The target is Ribosomal protein/NADH dehydrogenase domain-containing protein from Malassezia: MSSVLSKAFPAVVKEIRLHLSPTGTGSAGARKFLETNYKTIKQNNPNLPFLVREAEKTPARLIMRMERGAERDVDINALEPRAIEKKIAELLK

Our starting binder is a nanobody, numbered sequentially along its chain: QVQLVESGGGLVQAGGSLRLSCTASGRHDNIAEMAWFRQAPGKEREFLATVFTAVNLIYYMDSVKGRFTISRDKGKNTVYLQMDSLKPEDTAVYYCTAQLKDDINKVYWGQGTQVTVSS

In silico complex, binder last:
């Protein structure tokens, strides 16, 4: 099954922010997701800002900024990498 | 805003090495990520490697892993791309990019530096 990450995100997506802890167990899946998929995301979306923000004790969260400042976000804390992909696909609908 | 200047490109024989540099100026103290891309004639732009400045994360595209090494200068907003075991297929314009720490909607690009690998 093709990953939602295998193509460029829709043009309405203007920025992605990923908040995570560098060491917290709740961010382990987010860190692994990033390690596995960042190169594909960057290759398919070279002009889309993808910002990684790190702080101790930060729950893992992914935010998409859309046109006209609209934001969609999802709690990805304690999710495994594949579950995070599914959440991204849901945000894109 | 940030200005990016690449250097270190040139002509090199196959099997040789080059080291590219990219120096950021302007709001360079606010950079979160720097990366390298390349584009060969008639081909799509290819992501090569990235380094995040605030987290200890480095990523490489599989085609260059083991031959290319991205690194940064701790005291400067400079990123390097060490390219070893160069092949004619590595001939391309190499571009540096940067993203800032703030929530901005822009990826900054340098002008590119030509790398030509002769057989």
């Amino acid at each position: 099954m093709s990953s939602v990450l295998s193509k460029a995100f829709p043009a309405v997506v203007k920025e992605i922010r990923l908040h995570l802890s560098p060491t917290g167990t709740g961010s382990a899946g987010a860190r692994k997701f990033l390690e596995t998929n960042y190169k594909t995301i960057k290759q398919n979306n070279p002009n889309l800002p993808f910002l990684v923000r790190e702080a101790e004790k930060t729950p893992a969260r992914l935010i998409m900024r859309m046109e006209r400042g609209a934001e969609r976000d999802v709690d990805i804390n304690a999710l495994e990498p594949r579950a995070i992909e599914k959440k991204i696909a849901e945000l894109l609908k | 805003q940030v200005q990016l200047v690449e250097s270190g490109g040139g002509l090199v024989q196959a099997g040789g090495s080059l080291r590219l540099s990219c120096t950021a100026s302007g709001r360079h103290d606010n950079i979160a990520e720097m990366a390298w891309f390349r584009q060969a004639p008639g081909k799509e732009r290819e992501f090569l490697a990235t380094v995040f400045t605030a987290v200890n994360l480095i990523y490489y595209m599989d085609s260059v892993k083991g031959r290319f090494t991205i690194s940064r200068d701790k005291g400067k907003n400079t990123v390097y791309l060490q390219m070893d075991s160069l092949k004619p297929e590595d001939t391309a314009v190499y571009y540096c990019t940067a993203q800032l720490k703030d929530d901005i909607n822009k990826v900054y690009w340098g002008q590119g530096t030509q790398v030509t690998v002769s057989s």

Every structure and binding effect here is computed, not measured.

## Step 1: A54S

We begin in the binder's CDR2, where A54 just grazes the target's E54. With A54S, binding is expected to increase greatly over the starting design. This variant becomes our template, the best design so far, on which we build.

S54 only brushes target V52. Elsewhere, binder D62 settles against target K39, and binder Y59 loses its hydrogen bond to the backbone of target E35. A small polar residue may suit this loop, but the contacts don't explain so large a gain.

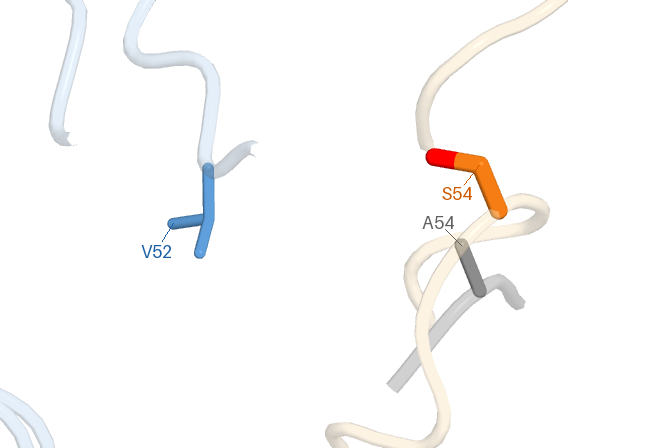
A54S beside target V52, with the old side chain gray, the new one orange and the target's residues blue. Only one of the repeated predictions is pictured each time, with dashes for its possible hydrogen bonds; some don't hold up in repeat predictions, and the text doesn't count them.

## Step 2: Y59W+D103V

Binder Y59, in CDR2, lies against the target's helical residues L34, E35 and Y38, while D103, in CDR3, skims target E15. The predicted effect of Y59W+D103V on binding is negative, so we keep the template.

W59 has the same neighbors and hydrogen bonds to the backbone of target L34. V103 finds no lasting partner, and binder D62 loses its packing against target K39. The cost could come from the larger ring or the missing charge; we can't separate them.

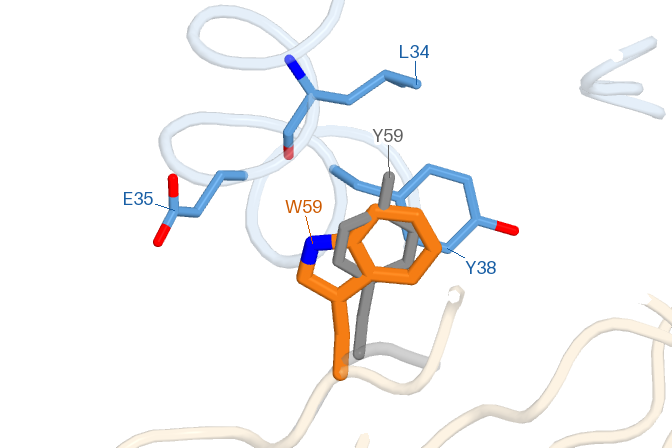
Y59W with target L34, E35 and Y38.

## Step 3: S54I+V55I

Now take two neighbors in CDR2: S54, which brushes target V52, and V55, which rests on target E54. Against the template, S54I+V55I likely loses on predicted binding, and by a wide margin. We keep neither mutation.

Both isoleucines contact target E54, and I55 also reaches target V52. Binder Y59 regains its backbone partner at target E35, while binder D62 loses its packing against target K39. Perhaps the added greasy bulk is unwelcome beside a glutamate, which prefers water or a polar partner.

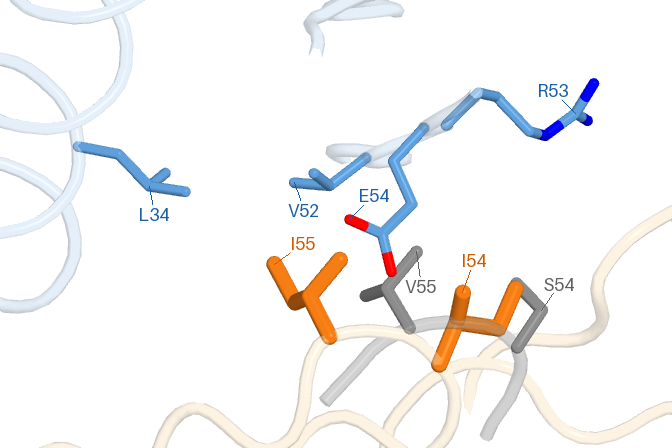
S54I+V55I with target L34, V52, R53 and E54.

## Step 4: F52L+Y59H

Both of these CDR2 rings touch target Y38. F52 also meets target V52, and Y59 meets target L34 and E35. With F52L+Y59H, binding is expected to fall sharply, and the template stays.

The variant can't be placed reliably on the target, so we have no new contacts to read. Leucine removes one aromatic ring and histidine shrinks the other, which plausibly undermines the fit around target Y38.

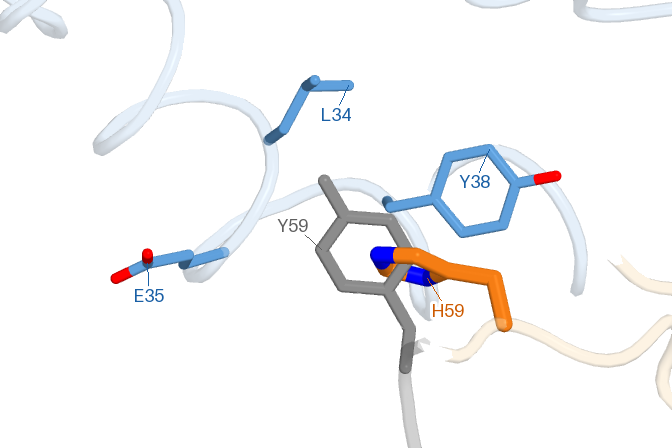
Y59H with target L34, E35 and Y38.

## Step 5: V107T

Over in CDR3, V107 sits against N47 and P49 in a target loop. The computed effect of V107T on binding is strongly negative, so the template is unchanged.

The modelled complex is too uncertain to interpret. Threonine has nearly valine's shape, with a hydroxyl replacing a methyl. That hydroxyl may be poorly accommodated in this particular template, though this is only an inference.

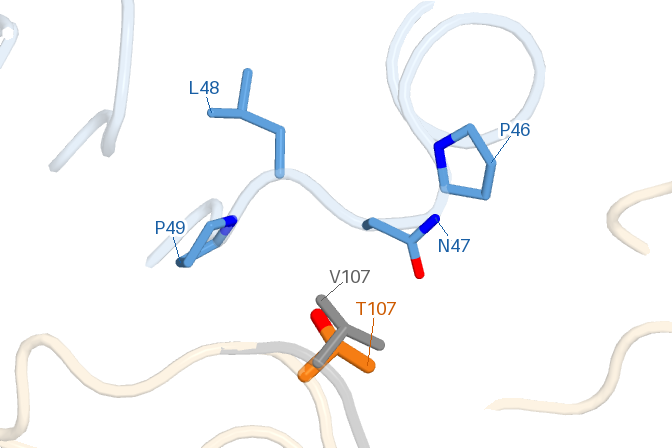
V107T with target P46, N47, L48 and P49.

## Step 6: Q99D

Also in CDR3, Q99 leans on target P49 and L51 and hydrogen bonds to the backbone of target F50. Against the template, Q99D is predicted to lose heavily on binding, and we set it aside.

No dependable binding arrangement emerges. Aspartate is shorter than glutamine, and its charged side chain can't donate a hydrogen bond, so here it may give up the backbone contact without securing a replacement.

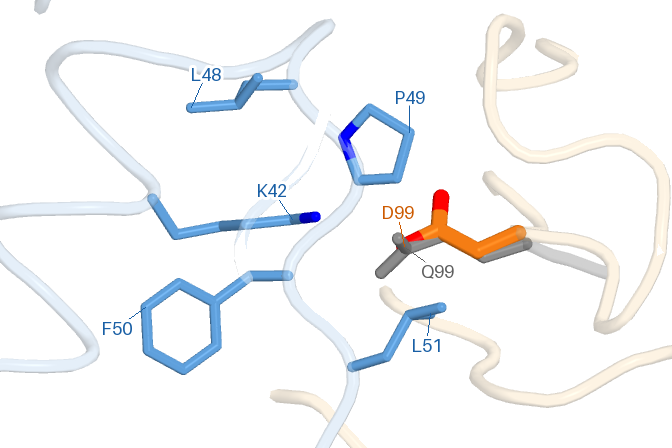
Q99D with target K42, L48, P49, F50 and L51.

## Step 7: V55L

Back in CDR2, V55 rests on E54 in a target strand. Once we make V55L, binding is expected to decrease relative to the template, so valine stays.

Leucine reaches target V52 as well as E54, while binder D62 loses its packing against target K39. Notice that touching more of the target needn't help. As step 3 also suggested, this spot may prefer a compact side chain.

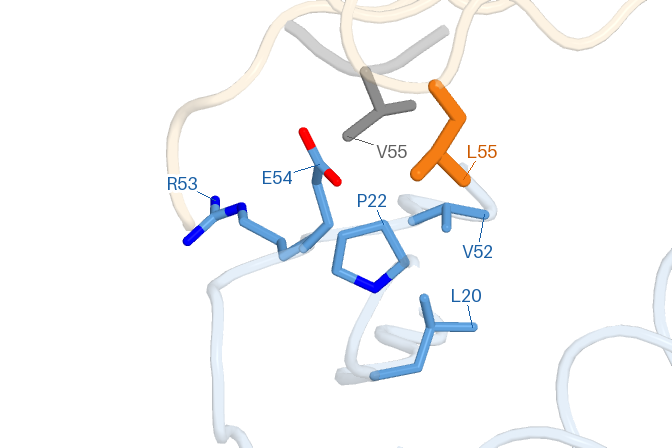
V55L with target L20, P22, V52, R53 and E54.

## Step 8: F52L+Y59W

We return to the binder's rings, F52 against target Y38 and V52, and Y59 along target L34, E35 and Y38. The modelled effect of F52L+Y59W on binding is strongly negative, and the template stands.

We get no trustworthy placement of the binder. This step shares F52L with step 4, which casts suspicion on the leucine, but neither step tests it alone.

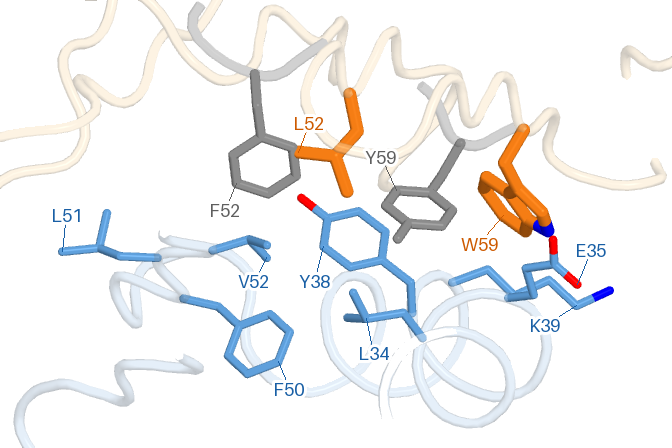
F52L+Y59W with target L34, E35, Y38, K39, F50, L51 and V52.

## Step 9: L57R+V107T

In the template, CDR2's L57 touches target V52, and CDR3's V107 touches target N47 and P49. Against that template, L57R+V107T likely wins on predicted binding, and we carry both mutations forward.

R57 lies along target L34 and forms salt bridges with target E35 and E54, despite the like charge of target R31 nearby. T107 stays against target N47 and hydrogen bonds to its backbone. Binder Q99 trades its contact with target L51 for a hydrogen bond to the backbone of target L48.

Since V107T alone was strongly unfavorable, arginine's pairing with the acidic patch probably drives the gain. Whether threonine helps once arginine is present, we can't say.

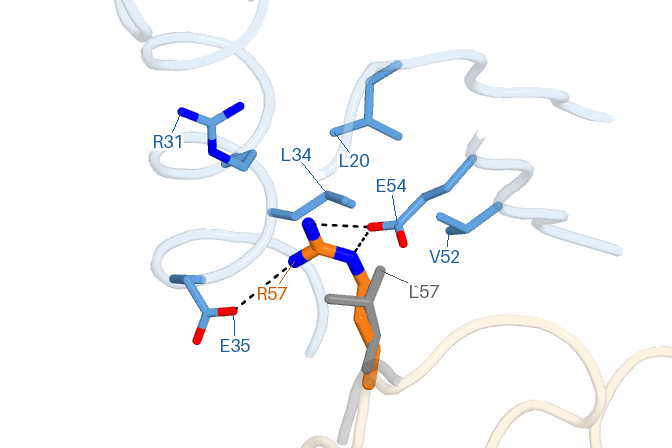
L57R with target L20, R31, L34, E35, V52 and E54.

## Step 10: F52V

On our new template, binder F52 still sits against target Y38 and V52. With F52V, binding is expected to drop steeply, so we keep phenylalanine.

The prediction doesn't settle on a credible complex. Valine is hydrophobic too, but it is short and branched, and probably can't cover the surface that the ring does.

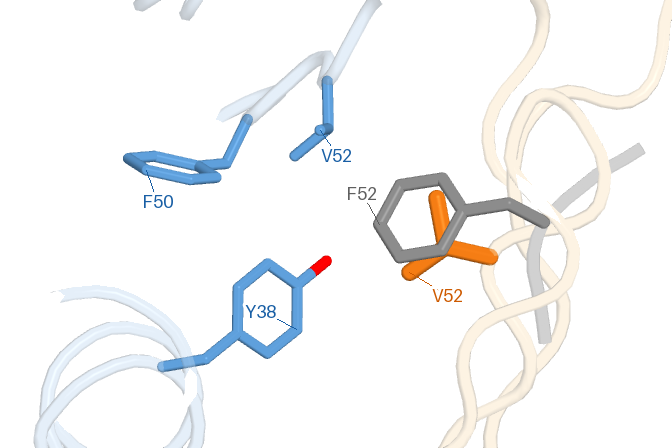
Binder F52V with target Y38, F50 and V52.

## Step 11: I104P

I104, in CDR3, makes only glancing contact with target R65. The predicted effect of I104P on binding is roughly neutral, and the template remains as it is.

Proline nestles against target E15 and P49. It also restricts the backbone, so an even result suggests that this part of the loop tolerates reshaping and contributes little.

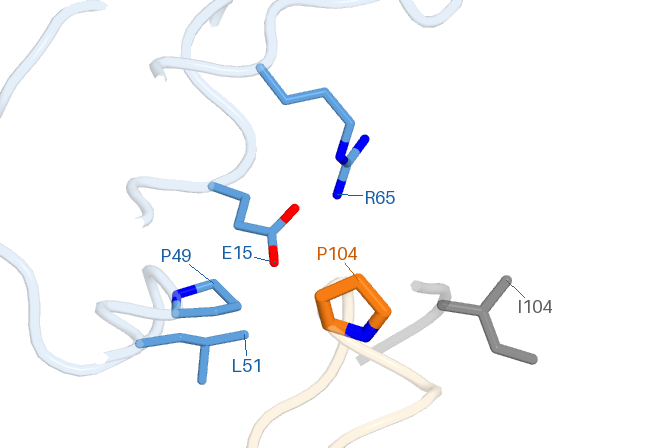
I104P with target E15, P49, L51 and R65, the old binder overlaid on the new pose.

## Step 12: T50V

T50, in CDR2, both touches target Y38 and hydrogen bonds to it. Against the template, T50V likely loses on computed binding, so threonine stays.

Valine preserves the touch but can't make the hydrogen bond, and target Y38 bonds to binder E33 instead. Binder R57 also shifts onto target R31, losing its contact with L34 and its salt bridge with E35. With the shape so similar, the missing hydroxyl is the likely cause.

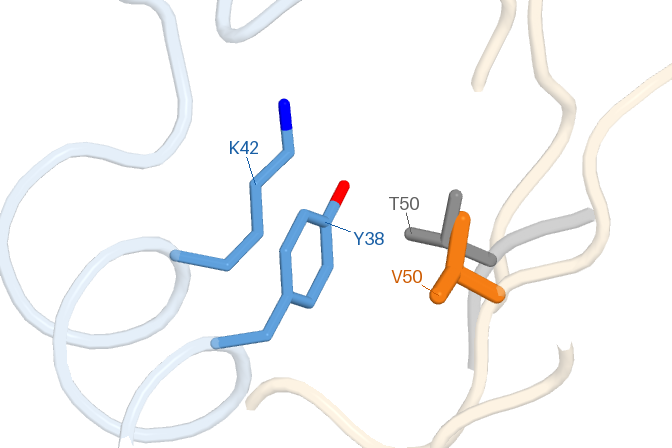
T50V with target Y38 and K42.

## Step 13: F52I

Here isoleucine replaces binder F52, the ring against target Y38 and V52. Once we make F52I, binding is expected to decrease greatly, and we keep the template.

I52 reaches both of those residues, but its surroundings change. Target Y38 loses its contact with binder F47 and its hydrogen bond with binder T50, bonding to binder E33 instead. Binder R57 leaves target L34. The flat ring may therefore hold Y38 where other binder residues can engage it.

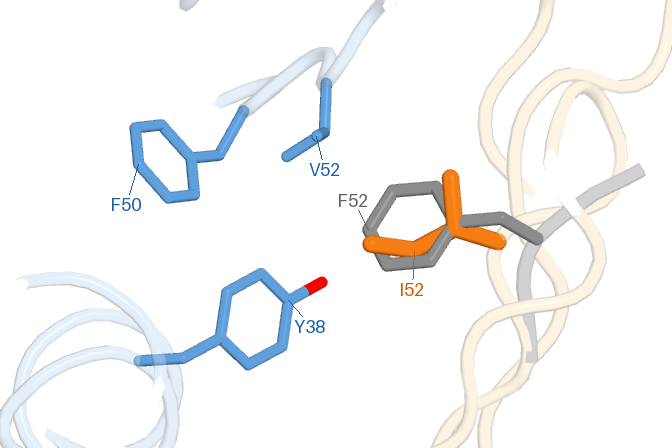
F52I with target Y38, F50 and V52.

## Step 14: F52E

Now we put a charge in place of binder F52, beside the same target Y38 and V52. The computed effect of F52E on binding is strongly negative, and the template is unchanged.

The binder's position is too uncertain to give us contacts. Presumably we pay both for removing the ring and for pushing a carboxylate against a largely nonpolar patch.

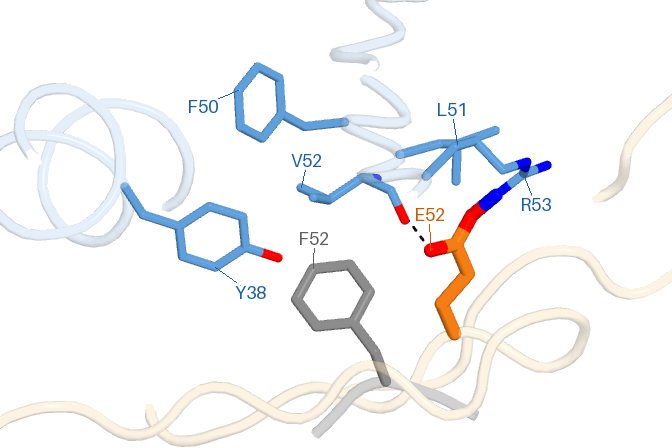
F52E with target Y38, F50, L51, V52 and R53.

## Step 15: Q99D

In the current template, binder Q99 touches target P49 and hydrogen bonds to the backbones of target L48 and F50. Against this template, Q99D likely wins on predicted binding, and we adopt it.

D99 gives up those hydrogen bonds, stays against P49 and forms a salt bridge with target K42. Further along CDR3, D103 pairs with target R65 and N105 meets target K14, while the framework's D62 loses its packing against target K39. The new charge pairs plausibly outweigh the losses.

Remember that this same mutation fared very poorly in step 6. The templates differ only by L57R+V107T, which may steady the binder enough for aspartate to reach the lysine.

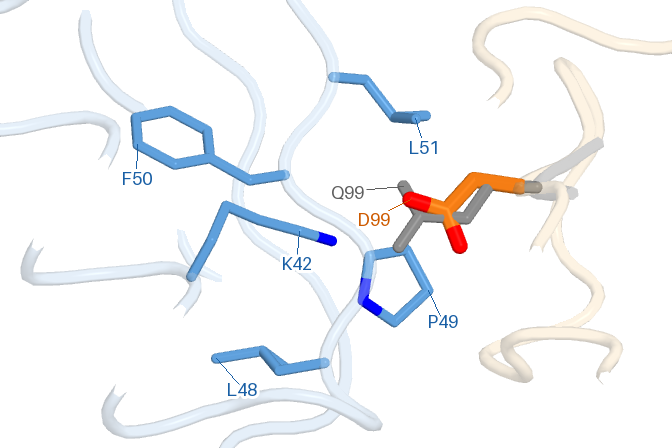
Q99D with target K42, L48, P49, F50 and L51.

## Step 16: V55L

With D99 in place, we revisit binder V55, still resting on target E54. With V55L, binding is expected to fall far below the template's, so valine stays.

Leucine keeps that contact, but binder R57 comes away from target L34. Target R65 loses its salt bridge with binder D103 and meets binder I104 instead. The longer side chain may nudge the whole binder out of its preferred seat.

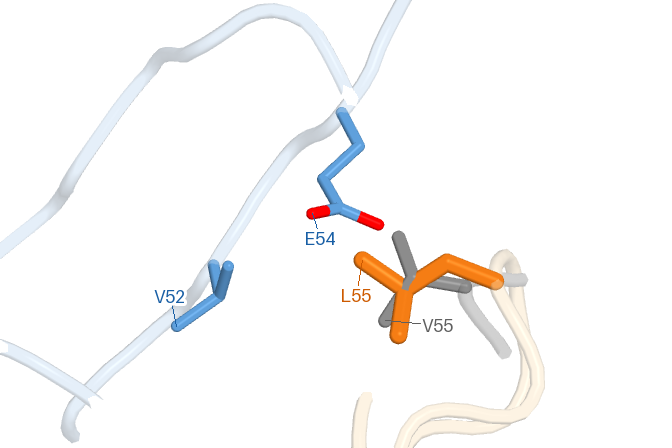
V55L with target V52 and E54.

## Step 17: I104P

In this template, binder I104 has no consistent contact with the target. The modelled effect of I104P on binding is about neutral, and we don't carry it forward.

P104 lies against target R65 and hydrogen bonds to it through the binder's backbone, while binder D103 loses its salt bridge to that arginine. The gain and the loss may simply cancel.

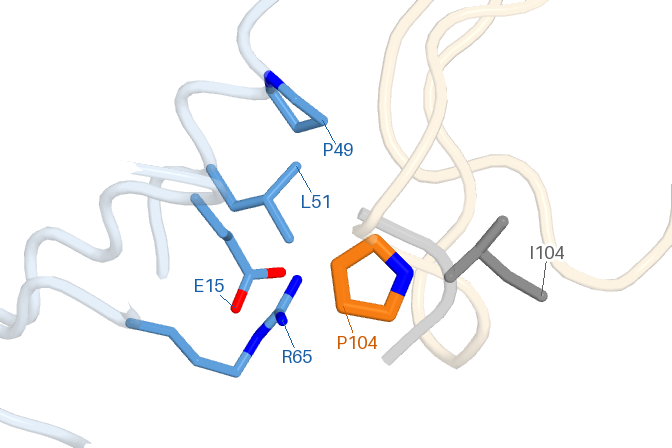
I104P with target E15, P49, L51 and R65.

## Step 18: Y59D

Binder Y59 covers target L34, E35 and Y38, and here it also hydrogen bonds to E35. Against the template, Y59D is predicted to lose on binding by a wide margin, so we keep tyrosine.

D59 reaches only target Y38, which loses its contact with binder F47. Aspartate probably leaves too much of the helix uncovered, and its charge may be unwelcome near target E35.

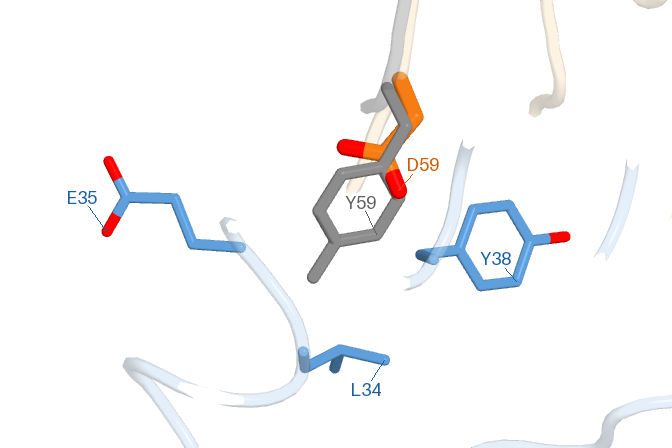
Y59D with target L34, E35 and Y38.

## What this target wants

Our best design overall is the one from step 15, A54S+L57R+Q99D+V107T: QVQLVESGGGLVQAGGSLRLSCTASGRHDNIAEMAWFRQAPGKEREFLATVFTSVNRIYYMDSVKGRFTISRDKGKNTVYLQMDSLKPEDTAVYYCTADLKDDINKTYWGQGTQVTVSS

It is predicted to bind far better than the starting design, and its interface is modelled with confidence.

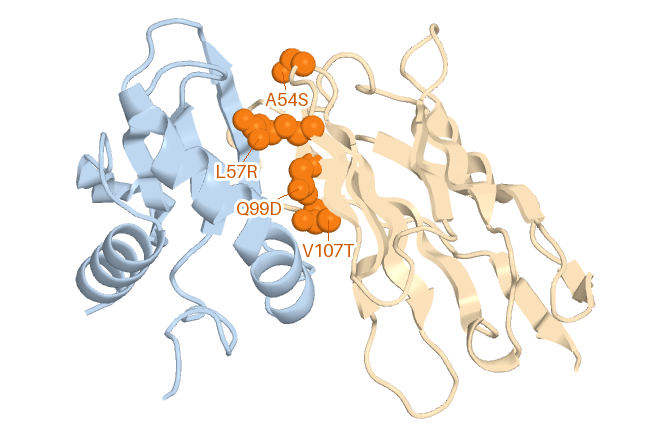
The whole final complex, with the target pale blue, the binder pale orange and the side chains changed from the start as orange spheres.

So what do the predictions favor? First, they favor a snug surround for target Y38: phenylalanine at binder position 52, tyrosine at 59 and threonine's hydroxyl at 50. They also favor complementary charges, with binder R57 meeting target E35 and E54, and binder D99 meeting target K42, the latter only with L57R+V107T in place. Along the target strand, they prefer compact binder residues, serine at 54 and valine at 55. Binder position 104 accepts either isoleucine or proline.

Several binder residues we never mutate also support the modelled interface. E33 engages target Y38 and K42, F47 lies along the helix, R45's backbone bonds to target Q43, and D62 pairs with target K39. F37 and W109 join T107 around the target's P46 and N47 loop.

The predictions argue against trading the binder's ring at 52 for an aliphatic or acidic side chain, putting aspartate at 59, removing the hydroxyl at 50 or enlarging 55. They also warn against using V107T or Q99D in isolation, since each is favored only as part of a combination.